Interviewer: The target, a Matrin-type domain-containing protein from Rotaria, is: MTEEIAAVNPAPSTEQKKPEIVAKVEFITWKYPPYCELCNVYFSGEPCSKTHFEGRNHKNRLHTWKEYQNPDSLPKDSKGVLCNICWKKMNTQLILDDHCKSPAHLKEKQGRLIVQKLKEDYRQLKESNKPN

The starting minibinder is: NDYSDEQKEYYKRKLEKLKEQIEEAIEELEEEAKEEEEHGHHHSSSTPPKLQLLIKLLKRLKEPMKKPKAKDPKELAEKLQNFSRQFYVIIHEL

Structure prediction before any mutation:
Amino acid sequence: MTEEIAAVNPAPSTEQKKPEIVAKVEFITWKYPPYCELCNVYFSGEPCSKTHFEGRNHKNRLHTWKEYQNPDSLPKDSKGVLCNICWKKMNTQLILDDHCKSPAHLKEKQGRLIVQKLKEDYRQLKESNKPN
Amino acid sequence: NDYSDEQKEYYKRKLEKLKEQIEEAIEELEEEAKEEEEHGHHHSSSTPPKLQLLIKLLKRLKEPMKKPKAKDPKELAEKLQNFSRQFYVIIHEL
Repeated sequence: MTEEIAAVNPAPSTEQKKPEIVAKVEFITWKYPPYCELCNVYFSGEPCSKTHFEGRNHKNRLHTWKEYQNPDSLPKDSKGVLCNICWKKMNTQLILDDHCKSPAHLKEKQGRLIVQKLKEDYRQLKESNKPN
Repeated sequence: NDYSDEQKEYYKRKLEKLKEQIEEAIEELEEEAKEEEEHGHHHSSSTPPKLQLLIKLLKRLKEPMKKPKAKDPKELAEKLQNFSRQFYVIIHEL
């Protein structure tokens, strides 16, 4: 298959539940996770995570993401086109095409591909490694 | 530029801390897997395959961290981000 990403559907982040298994990892005690999949950013400290998830930029991207989950509800005169990797609206298809060649877009795409491949590797290992 | 060298050293220290956290997670999961075997009662419900899968993924993640090649603080920061998000996904999302 090609490098075209399957439809990316990043889950919106919420307050973090504690996992049962790995109690000593520092970020497990944080109110918000150390990673925002929607915005594709990792935080090395709890204050930065809190500021991000409570911040306007995160909430704006979340609003754009929610808006595009129901494409039938979009106004017919909706202006522009969407980058569904960066969740950014562009004025024209030409601008979107240029955006998709940009380093910022490619970096965000790479980060999403890394997580997607990791989840697929886990799924494949689970299918092939059932007996033990 | 000394500022760039300070940034690179900062990210190298963060990467080393992440490697230590990954190793501690592996040790904790391996100990939990052994405890399940030692308490090997005749329980029908078992999750050792999941613990073994998570350990395998963590060990795979650790291998490229042994020799991170980056001459640029920006590249090192990007590697740190990518390793950190994978670690989080393994221990929390899977």

Where do they meet?

Designer: Binder helix 1 lies along the target's Ile21 to Ala23, helix 2 meets its Leu118, Tyr122 and Leu125, and helix 3 reaches its Phe27, Tyr35, Tyr42 and Val115. All structures and outcomes here are computed, not measured. Substituted residues belong to the binder, and their partners to the target.

Interviewer: Take Lys14Ser + Leu51Val. The originals graze Ser44 and Ile21, respectively.

Designer: Predicted affinity holds steady, so the start remains the running best. Neither replacement keeps a stable contact, suggesting those light touches matter little.

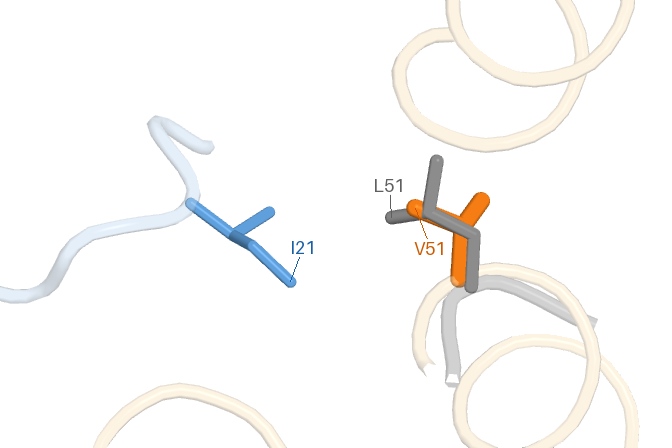
Leu51Val near target Ile21, with the old side chain gray, the new orange and target residues blue. Only one of the repeated predictions is pictured each time, with dashes for its possible hydrogen bonds; the text goes by what most predictions agree on, which may be fewer bonds.

Interviewer: And Ser84Thr + Ile91Met? Ser84 rests on Tyr42, Ile91 on Phe27.

Designer: Predicted affinity is about level, and neither is kept. The binder shifts, Thr84 adds Pro34, and Met91 loses Phe27; gains and losses may cancel.

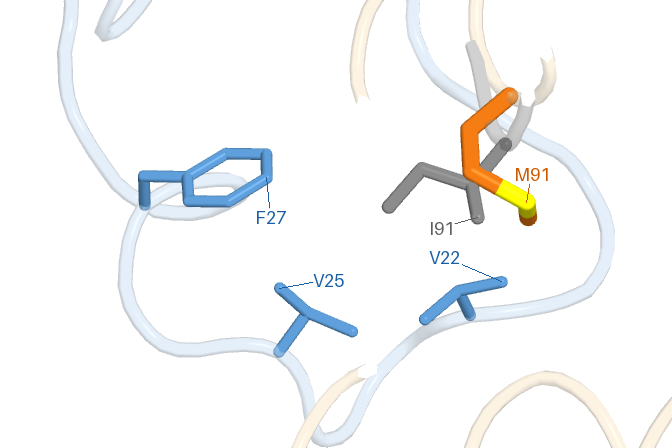
Ile91Met near target Val22, Val25 and Phe27.

Interviewer: Arg85Met + Phe87Leu? Arg85 contacts Tyr35 and Val115 and hydrogen-bonds to Asn40's backbone; Phe87 covers Val25 and Phe27.

Designer: Predicted affinity falls sharply. The binder has no reliable placement, so contacts cannot explain why.

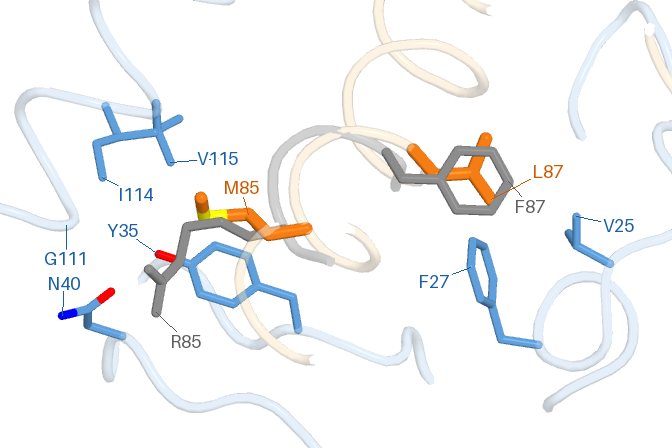
Arg85Met + Phe87Leu near target Val25, Phe27, Tyr35 and Asn40.

Interviewer: Tyr10Val + His92Tyr? Tyr10 brushes Ser44; His92 meets Gln16, Lys17 and Pro19, bonding to Lys17's backbone.

Designer: Predicted affinity rises, making this the running best. Val10 makes no lasting contact. Tyr92 gives up the hydrogen bond but keeps those neighbors and takes over Phe27 from binder Ile91. Its larger ring plausibly helps, though the substitutions come together.

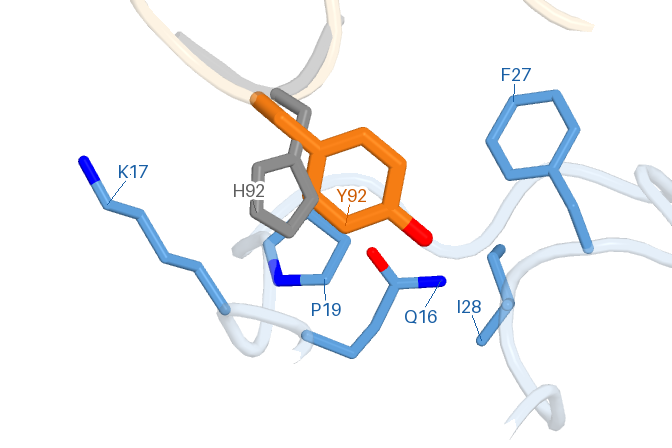
His92Tyr near target Gln16, Lys17, Pro19 and Phe27.

Interviewer: What about Glu28Phe + Leu29Phe? Glu28 bonds to the backbone of Val22 and Ala23, and Leu29 touches Ile21.

Designer: Here predicted affinity falls steeply. Both rings reach Ile21, but the backbone bonds vanish and binder Phe87 leaves Val25. Added bulk may fit this loop poorly.

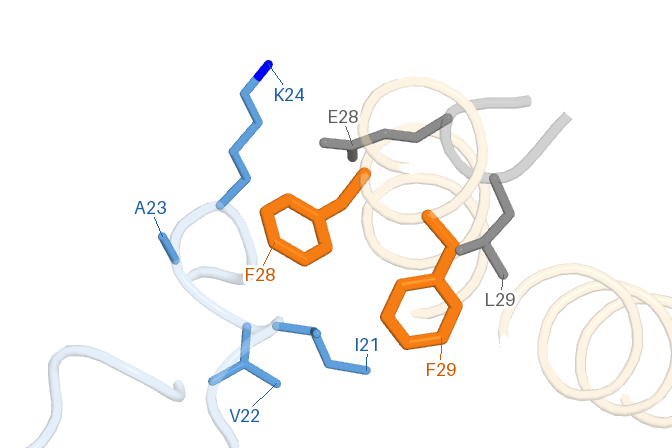
Glu28Phe + Leu29Phe near target Ile21, Val22 and Ala23.

Interviewer: Glu32Met + Leu54Ile + Lys56Arg + Glu78Ile? Glu32 is free, Leu54 skims Ile21 and Tyr122, Lys56 lies on Leu125, and Glu78 pairs with Lys107.

Designer: Predicted affinity falls. Met32 gains Ile21, but Ile54 loses contact, Arg56 loosens, and Ile78 cannot form the salt bridge. Those losses probably outweigh the gain.

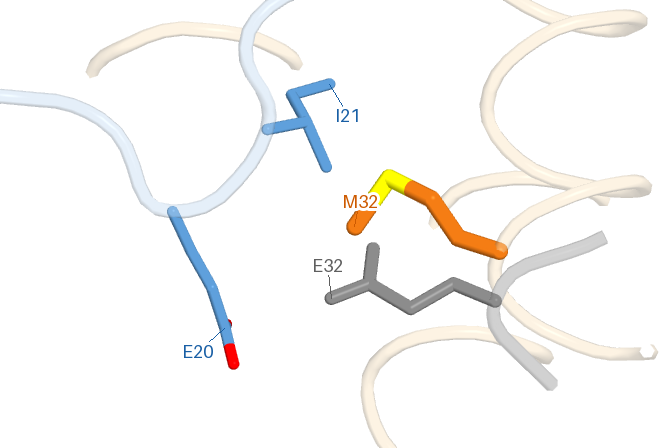
Glu32Met near target Glu20 and Ile21.

Interviewer: Val89Trp + Glu93Trp? Val89 nestles among Val115, Leu118 and Lys119; Glu93 sits near the like-charged Glu37.

Designer: There is a large fall in predicted affinity. Trp89 keeps those partners and Trp93 reaches Tyr122, but binder Gln81 and Arg85 lose backbone bonds to the target. The big rings may displace helix 3.

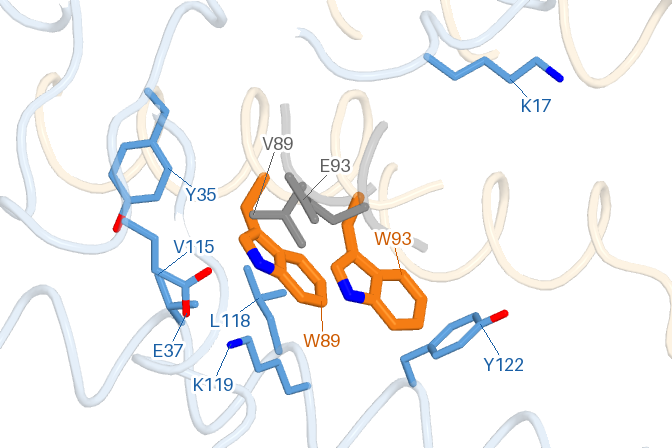
Val89Trp + Glu93Trp near target Glu37, Val115, Leu118 and Tyr122.

Interviewer: Glu28His + Lys50Leu + Val89Thr + Glu93Asp? Besides those familiar positions, Lys50 grazes Tyr122.

Designer: Predicted affinity falls far, and no trustworthy arrangement emerges. Thr89 is more polar than valine, which might matter beside hydrophobic partners, but the cause is unresolved.

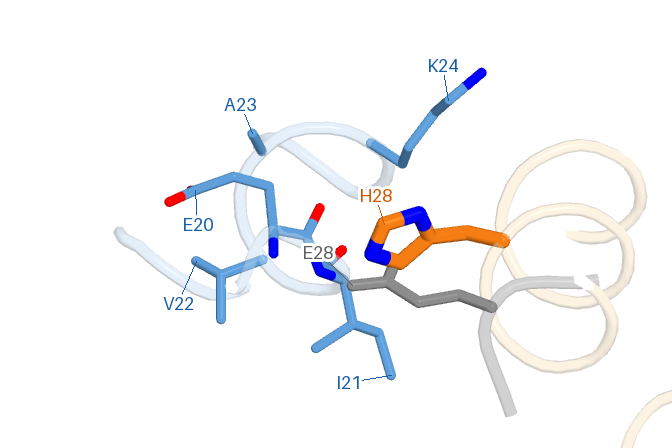
Glu28His near target Ile21, Val22, Ala23 and Lys24.

Interviewer: Leu53Arg + Arg85Leu? Leu53 lies against Tyr122, Leu125 and Lys126, while Arg85 bonds to Asn40.

Designer: Predicted affinity falls heavily. Arg53 bonds to Leu118's backbone; Leu85 retains Tyr35 and Val115 but drops Asn40, and binder Gln81 leaves Tyr42. A charge may suit the largely hydrophobic patch at 53 badly.

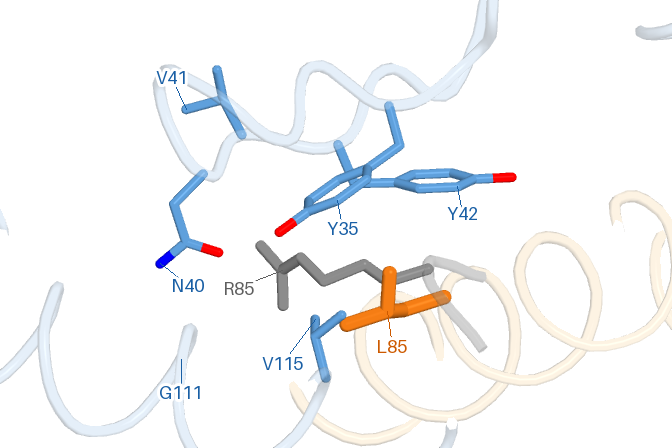
Arg85Leu near target Tyr35, Asn40, Tyr42 and Val115.

Interviewer: Glu24Ala + Leu53Pro? Glu24 only brushes the target's Lys24, and Leu53 sits as before.

Designer: This time predicted affinity falls. Both positions keep their partners, but binder Arg85 loses its Asn40 backbone bond and binder Tyr88 loses Phe27. Proline may distort helix 2.

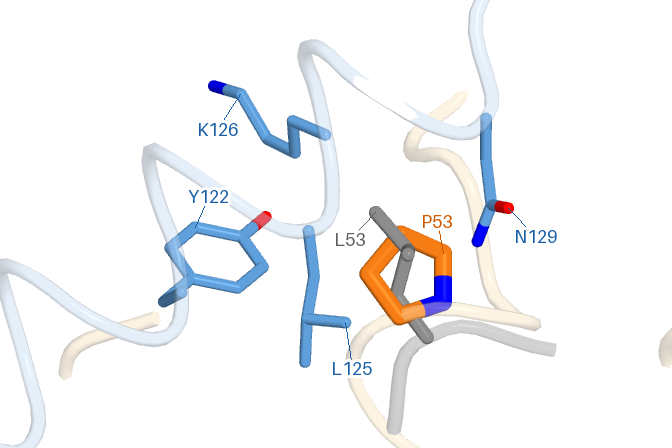
Leu53Pro near target Tyr122, Leu125 and Lys126.

Interviewer: Leu54Arg + Ile90Phe? Leu54 is at the interface's edge, and Ile90 touches Leu118.

Designer: Predicted affinity falls. Arg54 forms a salt bridge with Glu20, and Phe90 trades Leu118 for Ile21. An exposed charge pair may not repay the altered packing.

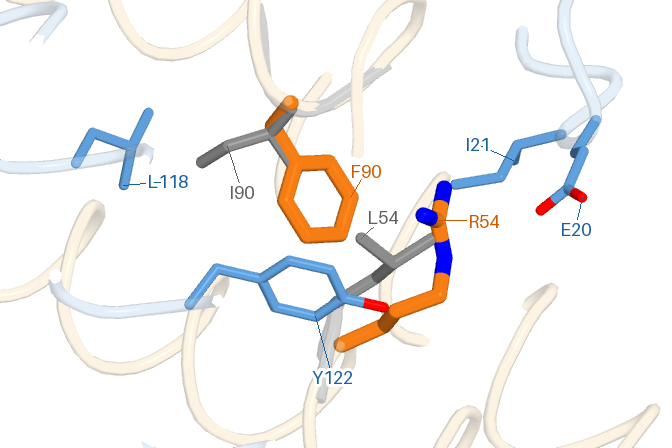
Leu54Arg + Ile90Phe near target Glu20, Ile21, Leu118 and Tyr122.

Interviewer: Glu32Asp + Leu54Ala, shortening the free glutamate and that peripheral leucine?

Designer: The result is a fall in predicted affinity. Asp32 grazes Ile21, Ala54 has no stable partner, and binder Glu28 and Phe87 lose target contacts. Leu54 may support the interface indirectly.

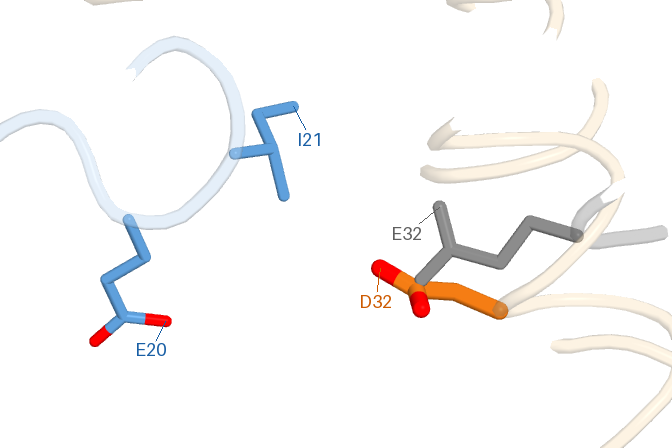
Glu32Asp near target Glu20 and Ile21.

Interviewer: Glu32Arg + Leu53Gly? Glu32 is still unpartnered, and Leu53 still faces Tyr122, Leu125 and Lys126.

Designer: Predicted affinity falls. Arg32 bonds to Glu20's backbone, but Gly53 hardly reaches the target. Glycine likely costs both packing and helix stability.

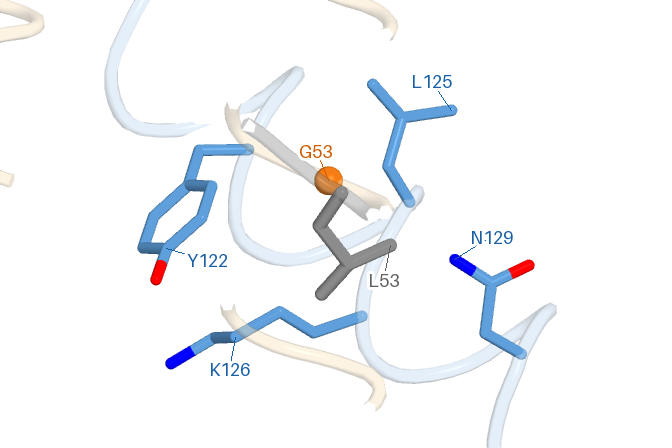
Leu53Gly near target Tyr122, Leu125, Lys126 and Asn129.

Interviewer: Pro49Ile + Leu94Gln? Pro49 just reaches Asn129; Leu94 leans on Tyr122.

Designer: Predicted affinity rises, and this becomes the running best. Ile49 spreads over Tyr122, Leu125 and Lys126, while Gln94 touches Glu20 and bonds through its backbone to Lys126. Binder Lys50 and Glu93 also settle on Tyr122. Fuller coverage of that target helix probably helps.

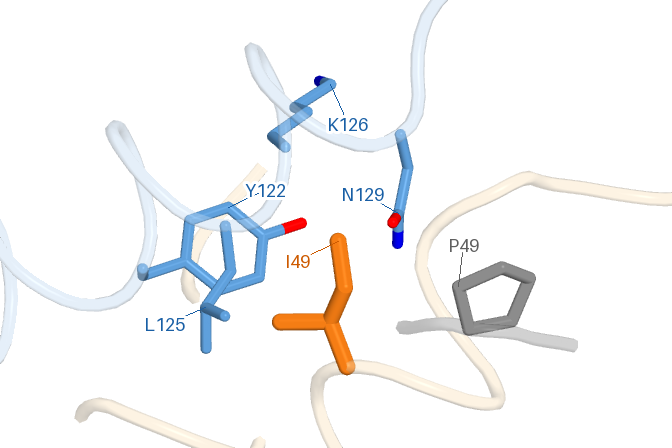
Pro49Ile near target Tyr122, Leu125 and Lys126, with the old binder laid onto the new pose.

Interviewer: Glu32Phe + Leu53Val? Glu32 now grazes Ile21, and Leu53 contacts Leu118, Tyr122 and Leu125.

Designer: Predicted affinity falls a long way. The binder moves, putting Phe32 on Gln110 and Ile114, and Val53 on Tyr42, Phe43 and Ser44. These contacts apparently cannot replace the original fit.

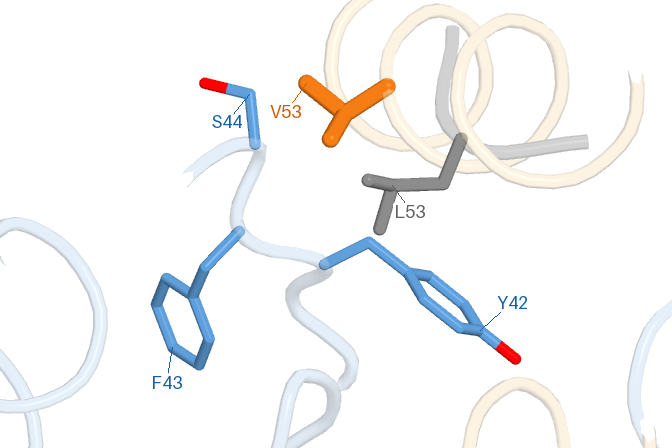
Leu53Val near target Tyr42, Phe43 and Ser44, with the old binder laid onto the new pose.

Interviewer: Glu28Ile + Ile49Val + Phe87Met + Glu93Asp? Glu28 bonds to the loop backbone, Ile49 and Glu93 share Tyr122, and Phe87 covers Val25 and Phe27.

Designer: Predicted affinity is essentially unchanged, and the running best stays. Val49 and Asp93 keep Tyr122, Ile28 meets Ile21 and Lys24, and Met87 moves to Tyr42. Glu28's hydrogen bonds therefore seem replaceable in this combination.

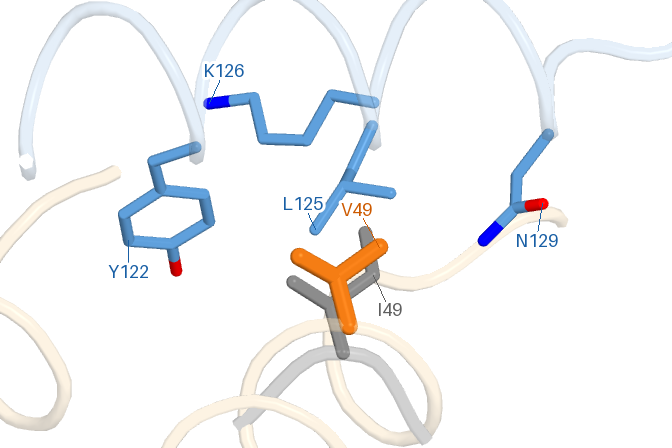
Ile49Val near target Tyr122, Leu125 and Lys126.

Interviewer: Lys50Glu + Ser84Met? Lys50 lies across Ile21 and Tyr122, and Ser84 touches Tyr42.

Designer: Predicted affinity falls substantially. The binder shifts: Met84 adds Phe27 and Pro34, but Glu50 only skims Lys126, and binder Ile49 loses Tyr122 and Leu125. Reversing the charge may unseat helix 2.

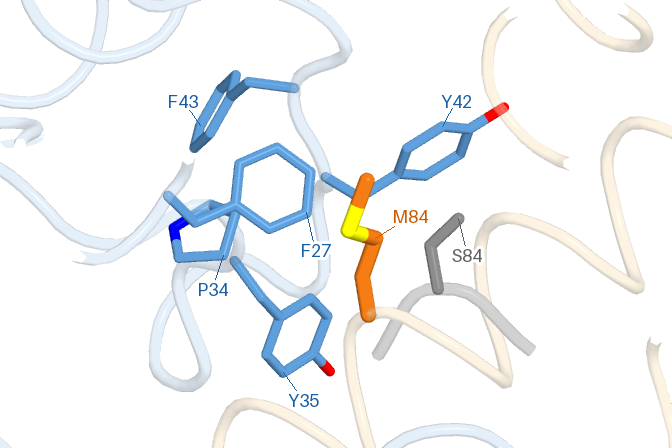
Ser84Met near target Phe27, Pro34 and Tyr42.

Interviewer: Leu53Ala + Ser84Met + Arg85Leu + Gln86Asn? Leu53 spans Leu118, Tyr122 and Leu125; Ser84 touches Tyr42, Arg85 Tyr35, and Gln86 both Ile114 and Leu118.

Designer: Predicted affinity rises, giving a new running best. Ala53 keeps Tyr122, Met84 Tyr42 and Asn86 Leu118, while Leu85 meets Tyr35, Tyr42 and Val115. Leucine plausibly suits that hydrophobic cluster, and helix-friendly alanine may suffice with binder Ile49 nearby. Met84 and Leu85 each appeared in a design with much weaker predicted binding, so context evidently matters.

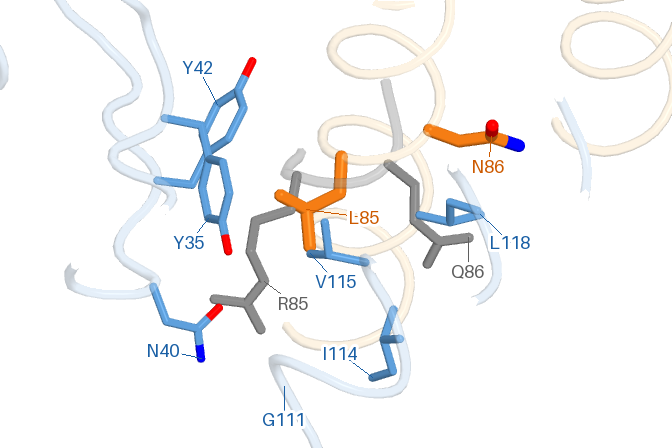
Arg85Leu + Gln86Asn near target Tyr35, Tyr42, Val115 and Leu118.

Interviewer: Lys56Gln + Tyr88Lys? Lys56 brushes Leu125; Tyr88 rests on Pro34, Tyr35 and Glu37 and hydrogen-bonds to Gln16 and Glu37.

Designer: Predicted affinity falls drastically, leaving no dependable model of the complex. Losing the well-connected tyrosine is the likelier cause, though it is not isolated.

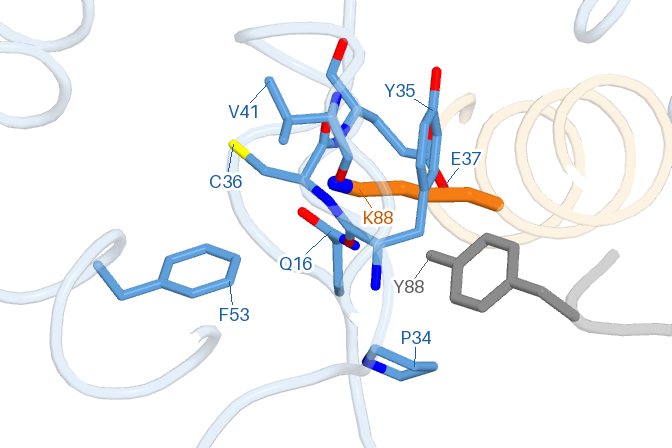
Tyr88Lys near target Gln16, Pro34, Tyr35 and Glu37, with the variant laid onto the earlier design's pose.

Interviewer: Which design is best overall?

Designer: The one carrying Tyr10Val + Pro49Ile + Leu53Ala + Ser84Met + Arg85Leu + Gln86Asn + His92Tyr + Leu94Gln. Its modelled interface is confident, and predicted affinity rises far above the start. Its sequence is: NDYSDEQKEVYKRKLEKLKEQIEEAIEELEEEAKEEEEHGHHHSSSTPIKLQALIKLLKRLKEPMKKPKAKDPKELAEKLQNFMLNFYVIIYEQ

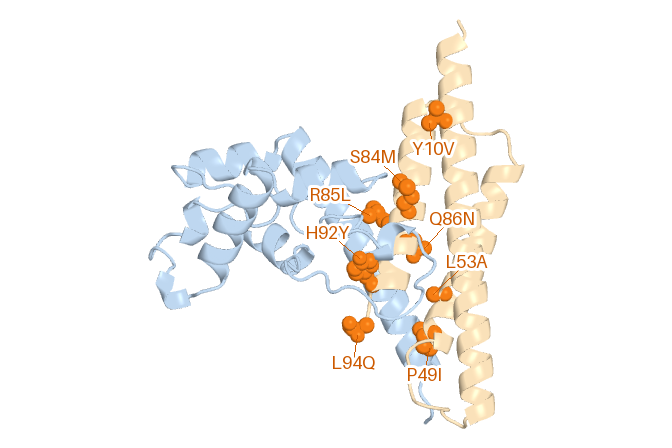
The whole final complex, target pale blue and binder pale orange, with side chains that differ from the start as orange spheres.

Interviewer: What does this target want from a binder?

Designer: The predictions favor covering the target's Tyr122 and Leu125 with a branched hydrophobic residue at binder position 49, backed by lysine at 50 and, in this combination, alanine at 53. On helix 3, they favor methionine at 84 and leucine at 85 against the target's Tyr42, compact valine at 89 against its Leu118, and tyrosines at 88 and 92 around its Pro34. Binder Glu28 suits the target loop's backbone, though it seems replaceable.

They disfavor designs with aromatics at both 28 and 29, tryptophans at 89 and 93, glutamate at 50, lysine at 88, a replaced Leu54, or arginine, proline, glycine or valine at 53. Since substitutions always come in groups, these preferences are inferences about combinations.